# Designing a minibinder against a cyanobacterial ribonuclease H

The target was ribonuclease H from Cyanobacteriota, an enzyme that cleaves the RNA strand of RNA–DNA hybrids.

Target sequence: MPAFSDIDSIYTDGACSGNPGPGGWGSVIYFKDGSCHEIGGFVPQTTNNRMELQAAIAILELLQDQPLPKTIPLYTDSEYVKNGITKWLAGWKRKGWKTAKGKAVLNQDLWQQLDQLNDATIDWRYIRAHGGHEGNERCDQIARAFSQYQTPDLHQITPSTMPDSPEVNQHPPDHAEHPASESRISHLQDLVETLEIADHIAKEGYLISSSELADLMAVHANAVTSRGDEWVWRNWLISRVRREGNQILWQLERLNS

Starting binder, 63 residues with three helices: MLTPSEADEILREAYEAFDGARSGEVSFSEFRQFLEAFGYADDLTAAQIEQLYRQFQEWARRR

A model of the two together, with the target as the first chain:
């Protein structure tokens, strides 16, 4: 990977399917030699503005404790991010993160993280969405793909010298993984096994975790935890029973039809 | 139910928040984002937001 001192520019973007709803974010570093490094992630229940903030936070986290050029242009099409970081943040800090009416600043949690990561090296630049900027268009594609439960192919540089950053590459994976071409019969066999397992769980009254339920449904765990207390999946009513530690326990009940 | 006093308070905060935007207009989208970010949006109807924006535009035009 090129050294971080050879960064030419950074682009960030967020997207949300609904507001609130499933969201995605994408960020790209371009290096002076023309190479790039792409990151992105999925968040199941969020807003567009939170995803815009997350894209900036995630890419700036990669830059921590690295040798950097004197100035790095960081491009966003979010007026919210630009106005917050360049105009509003200083006032919020002076006022203890409260507005004139004493209300809490919206998204304070992410603004505080961004404030800790920001410094004079970052030259924040606003660009119009869909204005022909290749980096912005690529970040938009990444963010939208994640917001639609897709896992885009990210160009990532092999990490012989890159610091580990486990939170910058989030995917809403399909837990039913068949990487080779599937036959129609194999897919139907997997389906039947899934339905039989679900029916057994329901019949026995087992309580299962959000991750176990997500595995059963072949979805990402976030698609389960974002649901309300009761919902229907196929032939079962799924209900939230209780929390044990940081895990939600779910019950399946067969619908009579 | 926006009183004139409440409107003046919000607009004063908006004037401070956008003072550095003299070279271009603050869009309606940006103004709504300000109201949301500063916690005012839950208390305002769409009509009240439009009224506040018109008043803010008058301020920006004079700067």

The site on the target included a helical stretch carrying Glu79, Tyr80, Asn83, Lys87, Trp88 and Trp92, followed by a loop carrying Thr99, Ala100, Lys101 and Leu106. All structures and binding effects described here were computed rather than measured. Each mutant was built on the best design so far and compared with it.

## 1. Q33A + R63Q

Binder Gln33, in helix 2, rested against target Tyr80 and hydrogen-bonded to its backbone, while the terminal Arg63 had no lasting contact. The Q33A + R63Q mutant was predicted to bind about as tightly as the starting design and was not kept.

Ala33 lay against target Glu79 and Tyr80. Binder Glu30 exchanged its hydrogen bond to target Asn83 for a backbone hydrogen bond with Glu79, and binder Glu16 lost its salt bridge to Arg94. The glutamine's hydrogen bond appeared dispensable.

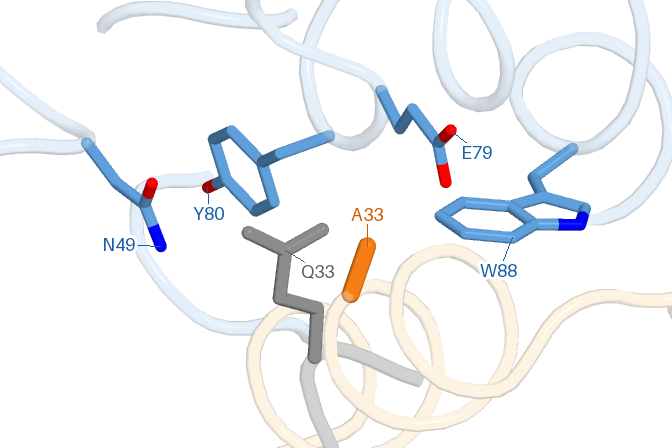
Q33A near target Glu79 and Tyr80, with the old side chain in gray, the new one in orange and target residues in blue. These views use one predicted model apiece and draw its polar contacts as dashes; some don't hold up in repeat predictions, and the text doesn't count them.

## 2. A17L + F38R

Binder Ala17, in helix 1, made a backbone hydrogen bond with target Trp88. Phe38, in helix 2, nestled against target Trp88, Trp92 and Thr99, with a backbone hydrogen bond to the last. With A17L + F38R, the binder was expected to bind far less tightly, and the pair was dropped.

The mutant could not be placed reliably on the target. A charged arginine may have suited the tryptophan surface poorly, or leucine may have crowded Trp88.

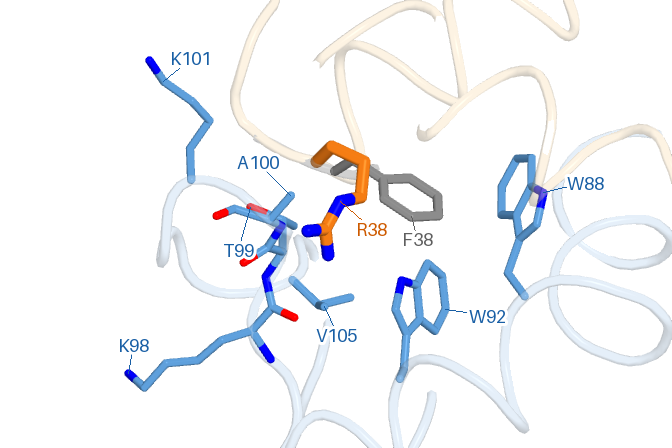
F38R, with the mutant laid onto the earlier design's pose, near target Trp88, Trp92 and Thr99.

## 3. E9Q + E36H

Binder Glu9, in helix 1, grazed target Lys101, and Glu36, in helix 2, leaned on target Leu106. All told, the E9Q + E36H mutant was predicted to bind more weakly and was set aside.

Gln9 met target Ala100 and hydrogen-bonded to its backbone, but His36 hardly reached Leu106. The lost packing, or the removal of negative charge near a lysine-rich loop, may have outweighed the new bond.

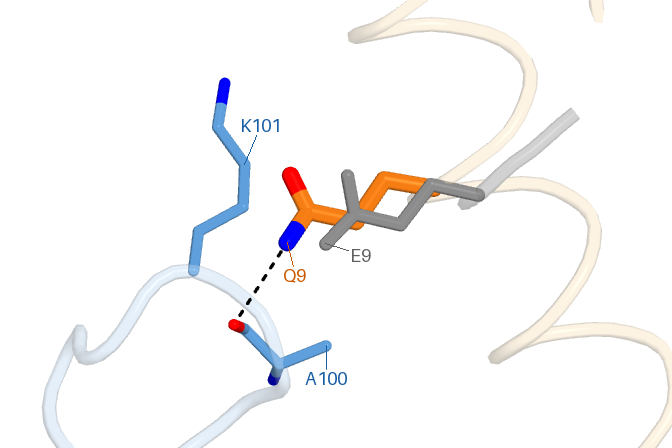
E9Q beside target Ala100 and Lys101.

## 4. F38Y + F56Y

Binder Phe38 sat against target Trp88, Trp92 and Thr99, whereas Phe56, in helix 3, had no regular partner on the target. Modeling suggested that, upon F38Y + F56Y, the binder roughly retained its affinity. The starting design stayed in place.

Tyr38 preserved the packing and hydrogen-bonded to target Trp92, while the backbone bond to Thr99 disappeared. Tyr56 stayed out of the interface. Position 38 apparently could accommodate a neutral polar group.

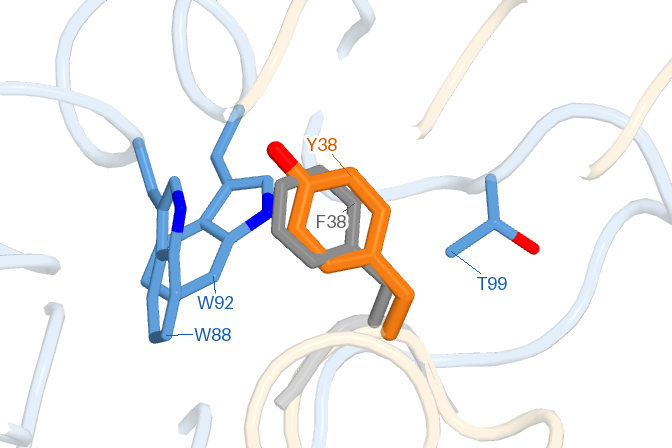
F38Y, with the old binder laid onto the new pose, near target Trp88, Trp92 and Thr99.

## 5. A37I + F38L

Binder Ala37, like its neighbor Phe38, touched target Trp88 and Trp92, and its backbone hydrogen-bonded to that of Leu106. The A37I + F38L mutant was predicted to bind far less tightly than the best design so far and was discarded.

No dependable binding arrangement emerged. A bond between backbones requires close approach, which a bulky, branched isoleucine could have prevented. Losing the aromatic ring at position 38 may also have contributed.

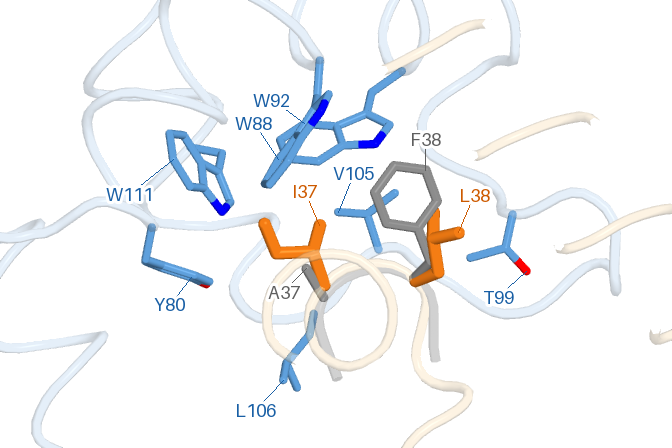
A37I + F38L among target Tyr80, Trp88, Trp92, Thr99 and Leu106.

## 6. D19Q + Q33A + R63Q

This mutant combined the first mutant's substitutions with one at binder Asp19, in the loop after helix 1. Of the old residues, only Gln33 steadily touched the target, at Tyr80. With D19Q + Q33A + R63Q, the binder was expected to bind more tightly, and it became the best design so far.

Ala33 still met Tyr80, while neither new glutamine had a lasting contact. Binder Tyr40 gained a hydrogen bond to target Thr99, Glu30 gained a backbone hydrogen bond with target Glu79, and Glu16 lost its bridge to target Arg94. Comparison with the first mutant pointed to D19Q as the deciding change in this background, presumably through an indirect effect.

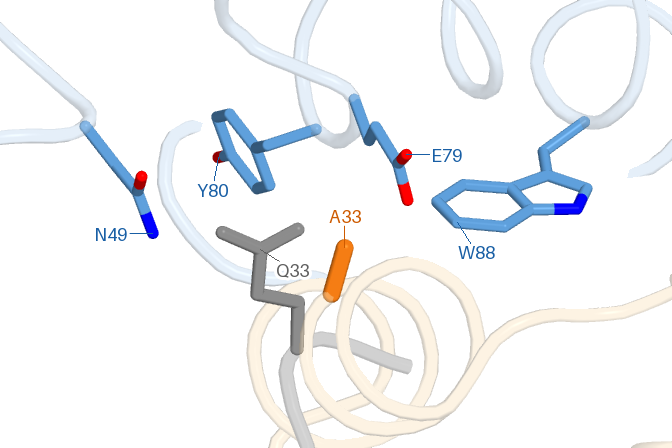
Q33A near target Asn49, Glu79, Tyr80 and Trp88.

## 7. E9D + E30R

Binder Glu9 only brushed target Lys101. Glu30, in helix 2, lay against target Glu79 despite their like charges, made a backbone hydrogen bond with it, and formed a salt bridge with Lys87. All told, the E9D + E30R mutant was computed to bind far more weakly and was not adopted.

The modeled complex was too uncertain to interpret. Arginine might seem a natural partner for Glu79, but it could also have repelled Lys87 or been too long for the space. A cost from shortening residue 9 could not be excluded.

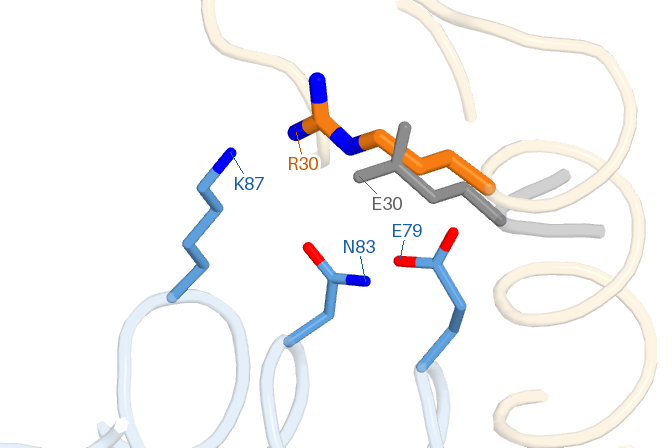
E30R beside target Glu79, Asn83 and Lys87.

## 8. L11V + A46P

Neither binder Leu11, in helix 1, nor Ala46, in helix 3, was in sustained contact with the target. Modeling suggested that, upon L11V + A46P, the binder gained affinity, and both substitutions were carried forward.

The new residues also stayed off the target, so contacts did not explain the gain. Proline restricts the backbone and often suits the start of a helix, while valine may have adjusted the binder's internal packing.

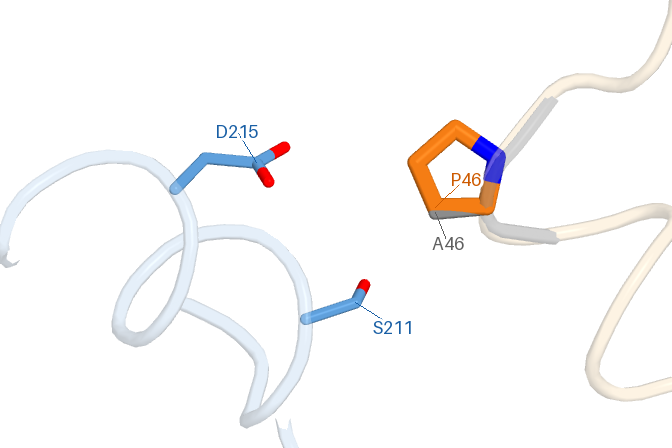
A46P, with the old binder laid onto the new pose, shown with target Ser211 and Asp215.

## 9. F38Q + D42E

Binder Phe38 still pressed against target Trp88, Trp92 and Thr99. Asp42, in the loop after helix 2, had no stable contact. The F38Q + D42E mutant was predicted to bind more tightly than the best design so far and replaced it.

Gln38 hydrogen-bonded to Trp92 and rested on Thr99, while Glu42 remained unengaged. Binder Glu9 and Tyr40 gained packing against target Ala100 and Thr99, respectively. Binder Glu13 lost its packing against Thr99, and Glu30 and Gly39 lost backbone hydrogen bonds with target Glu79 and Lys103. Tryptophan's ring NH can donate a hydrogen bond to an amide, which made Gln38 a plausible contributor, although it was not tested alone.

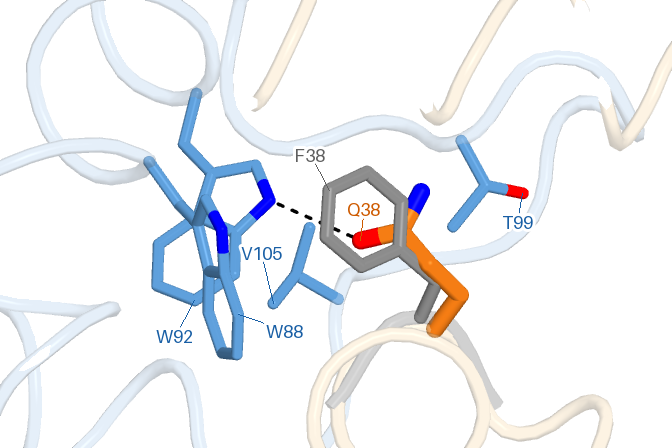
F38Q near target Trp88, Trp92, Thr99 and Val105.

## 10. Q19H + G39L + Y40V

These substitutions all fell in binder loops. Gln19 by now hydrogen-bonded to the backbone of target Lys87, Gly39 skimmed target Leu106, and Tyr40 lay across target Thr99 and Lys101. With Q19H + G39L + Y40V, the binder was expected to bind far less tightly, and none was kept.

His19 retained the hydrogen bond and added packing against Lys87, and Leu39 settled against Leu106, but Val40 lost touch with the target. Removing the tyrosine was a likely cost, and replacing a flexible glycine may have strained the loop.

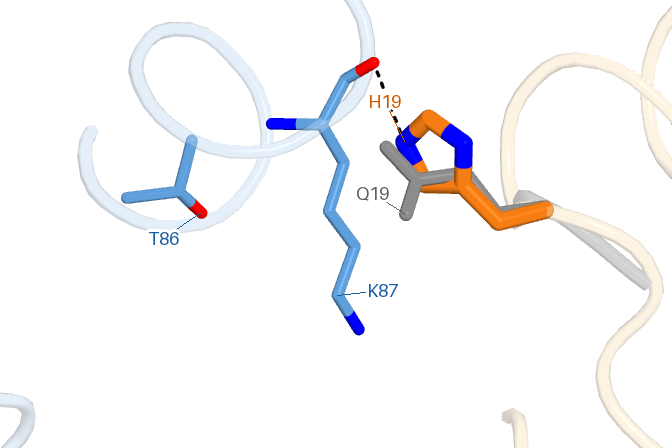
Q19H, with the old binder laid onto the new pose, near target Thr86 and Lys87.

## 11. S29R + A33S

In binder helix 2, Ser29 hydrogen-bonded to target Glu79, and Ala33 touched target Tyr80. All told, the S29R + A33S mutant was predicted to bind far more weakly and was dropped.

Arg29 lay against Glu79 and formed a salt bridge with it, Ser33 still touched Tyr80, and binder Glu30 regained its backbone bond with Glu79. These contacts did not explain the loss. Confining a long arginine may have been costly, as may exchanging alanine for the more polar, less helix-friendly serine.

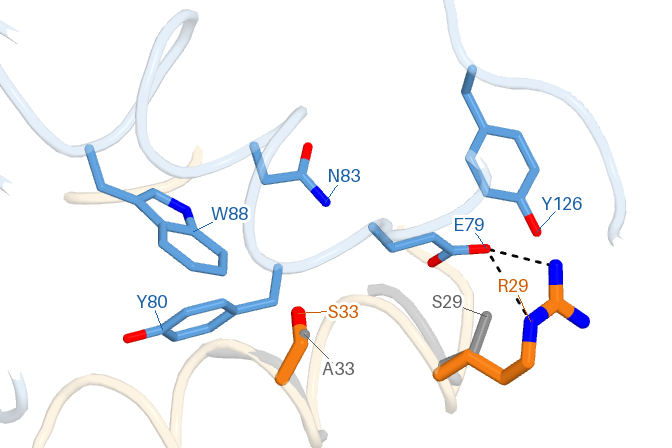
S29R + A33S near target Glu79, Tyr80 and Asn83.

## 12. R12E + D43E

Binder Arg12, in helix 1, and the loop residue Asp43 had no persistent target contacts at this stage. Modeling suggested that, upon R12E + D43E, the binder retained about the same affinity, so the pair was not taken up.

Glu12 found no partner, while Glu43 formed salt bridges with target Lys101 and Lys103. These may have added little because water competes well for exposed charges.

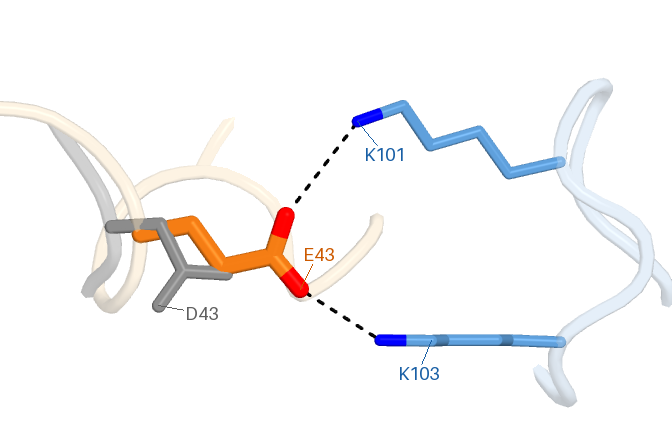
D43E beside target Lys101 and Lys103.

## 13. D8E + F28L

Binder Asp8, in helix 1, and Phe28, in helix 2, lay outside the interface. The D8E + F28L mutant was predicted to bind about as tightly as the best design so far, which was retained.

Neither replacement engaged the target. Each preserved its position's acidic or hydrophobic character, which probably limited the effect.

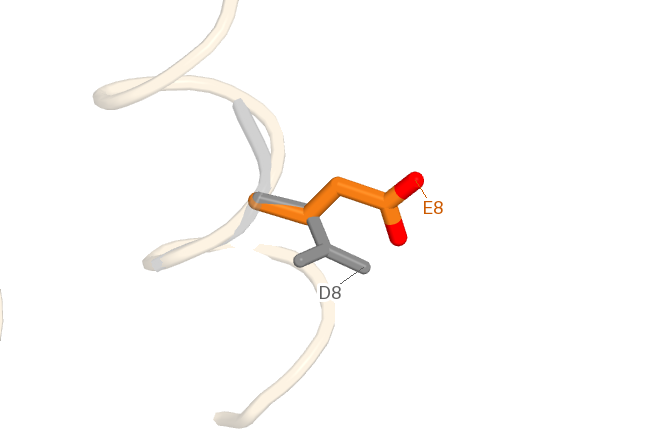
D8E, with no target residue close enough to be drawn.

## 14. F18Y + A37G

Binder Phe18, in helix 1, leaned on target Trp88. Ala37 fitted among target Tyr80, Trp88 and Trp92 and shared a backbone hydrogen bond with Leu106. With F18Y + A37G, the binder was expected to bind far less tightly, and the mutant was discarded.

No trustworthy complex was obtained. Glycine removed the methyl group that met the aromatic rings and may have loosened the helix. The added hydroxyl at position 18 could also have been hard to accommodate.

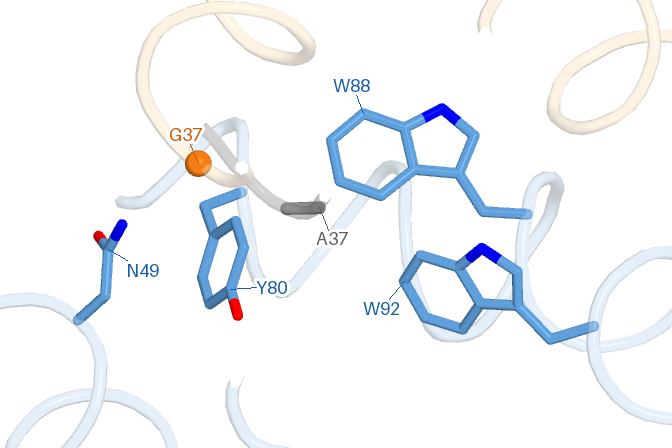
A37G among target Asn49, Tyr80, Trp88 and Trp92.

## 15. D8E + W59Y

Binder Asp8 was changed again, now with Trp59 in helix 3, and neither had a regular target contact. All told, the D8E + W59Y mutant was computed to bind much as before and was not carried forward.

Glu8 and Tyr59 also stayed clear of the target, suggesting that these positions tolerated conservative substitutions.

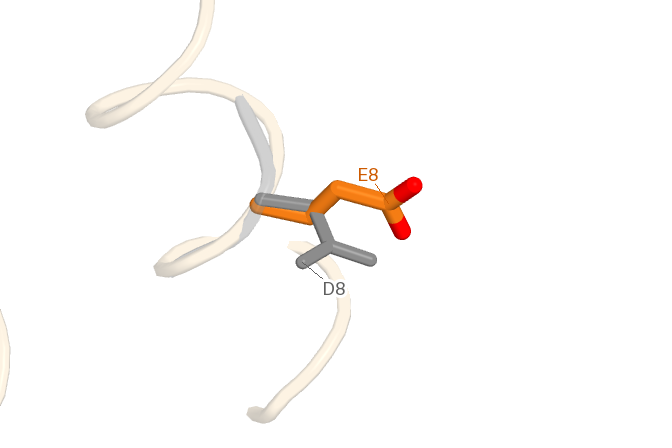
D8E, without any target residue near enough to show.

## 16. A17G + Q38A

Binder Ala17 lightly touched target Lys87 and Trp88, while Gln38 hydrogen-bonded to target Trp92 and rested on Thr99. Modeling suggested that, upon A17G + Q38A, the binder lost a great deal of affinity, and the pair was rejected.

Gly17 kept the faint contacts, but Ala38 lost the Trp92 bond and only grazed target Thr99 and Ala104. Binder Glu9 lost its packing against target Ala100, and Glu36 its hydrogen bond to target Asn49. Binder Glu13 gained packing against Thr99, and Asp43 a salt bridge with target Lys103. Alanine was probably too short for position 38, though glycine may also have destabilized helix 1.

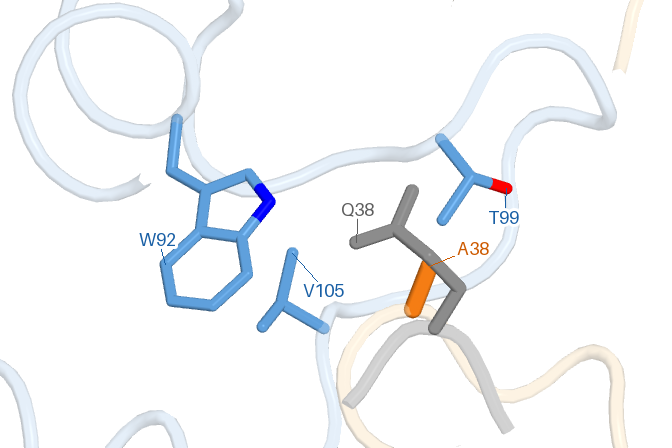
Q38A near target Trp92, Thr99 and Val105.

## The resulting design

The overall best was mutant 9, carrying L11V + D19Q + Q33A + F38Q + D42E + A46P + R63Q. It was predicted to bind far more tightly than the starting design, and its interface was modeled with confidence.

Final sequence: MLTPSEADEIVREAYEAFQGARSGEVSFSEFRAFLEAQGYAEDLTPAQIEQLYRQFQEWARRQ

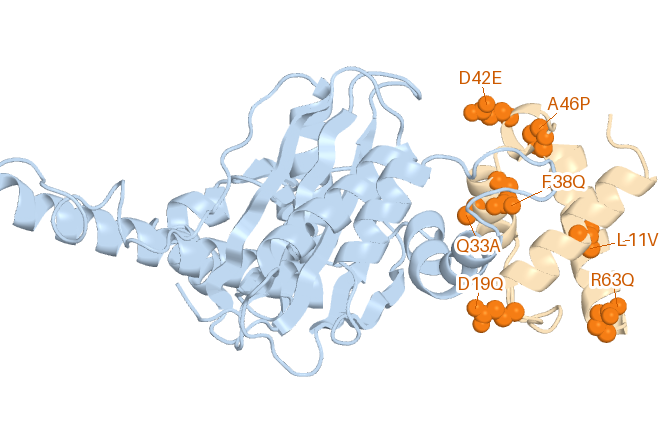
The whole final complex, with the target in pale blue, the binder in pale orange and side chains that differ from the start as orange spheres.

## What this target wants from a binder

The predictions favored a close fit against target Tyr80, Trp88 and Trp92, supplied by small Ala33 and Ala37 and aromatic Phe18 and Phe34 on the binder. Ala37 also bonded to the backbone of target Leu106. Position 38 suited an aromatic or neutral amide side chain able to reach Trp92 and Thr99, with glutamine in the best design.

Around this center, the favored binder held the target's Thr99–Lys101 loop with aromatic Tyr40 and acidic Glu9 and Glu13. Its small, polar Ser27 and Ser29 hydrogen-bonded to target Glu79, while Glu16, Gln19, Glu30 and Glu36 made polar contacts with target Lys95, Lys87, Asn83 and Asn49, respectively.

The predictions disfavored mutants that enlarged or shrank Ala17 or Ala37, put arginine, leucine or alanine at position 38, placed arginine at 29 or 30, or replaced Glu36 or Tyr40. Each of these changes came with others, so individual blame remained an inference. Extra salt bridges did not reliably improve predicted binding, whereas substitutions outside the interface sometimes did.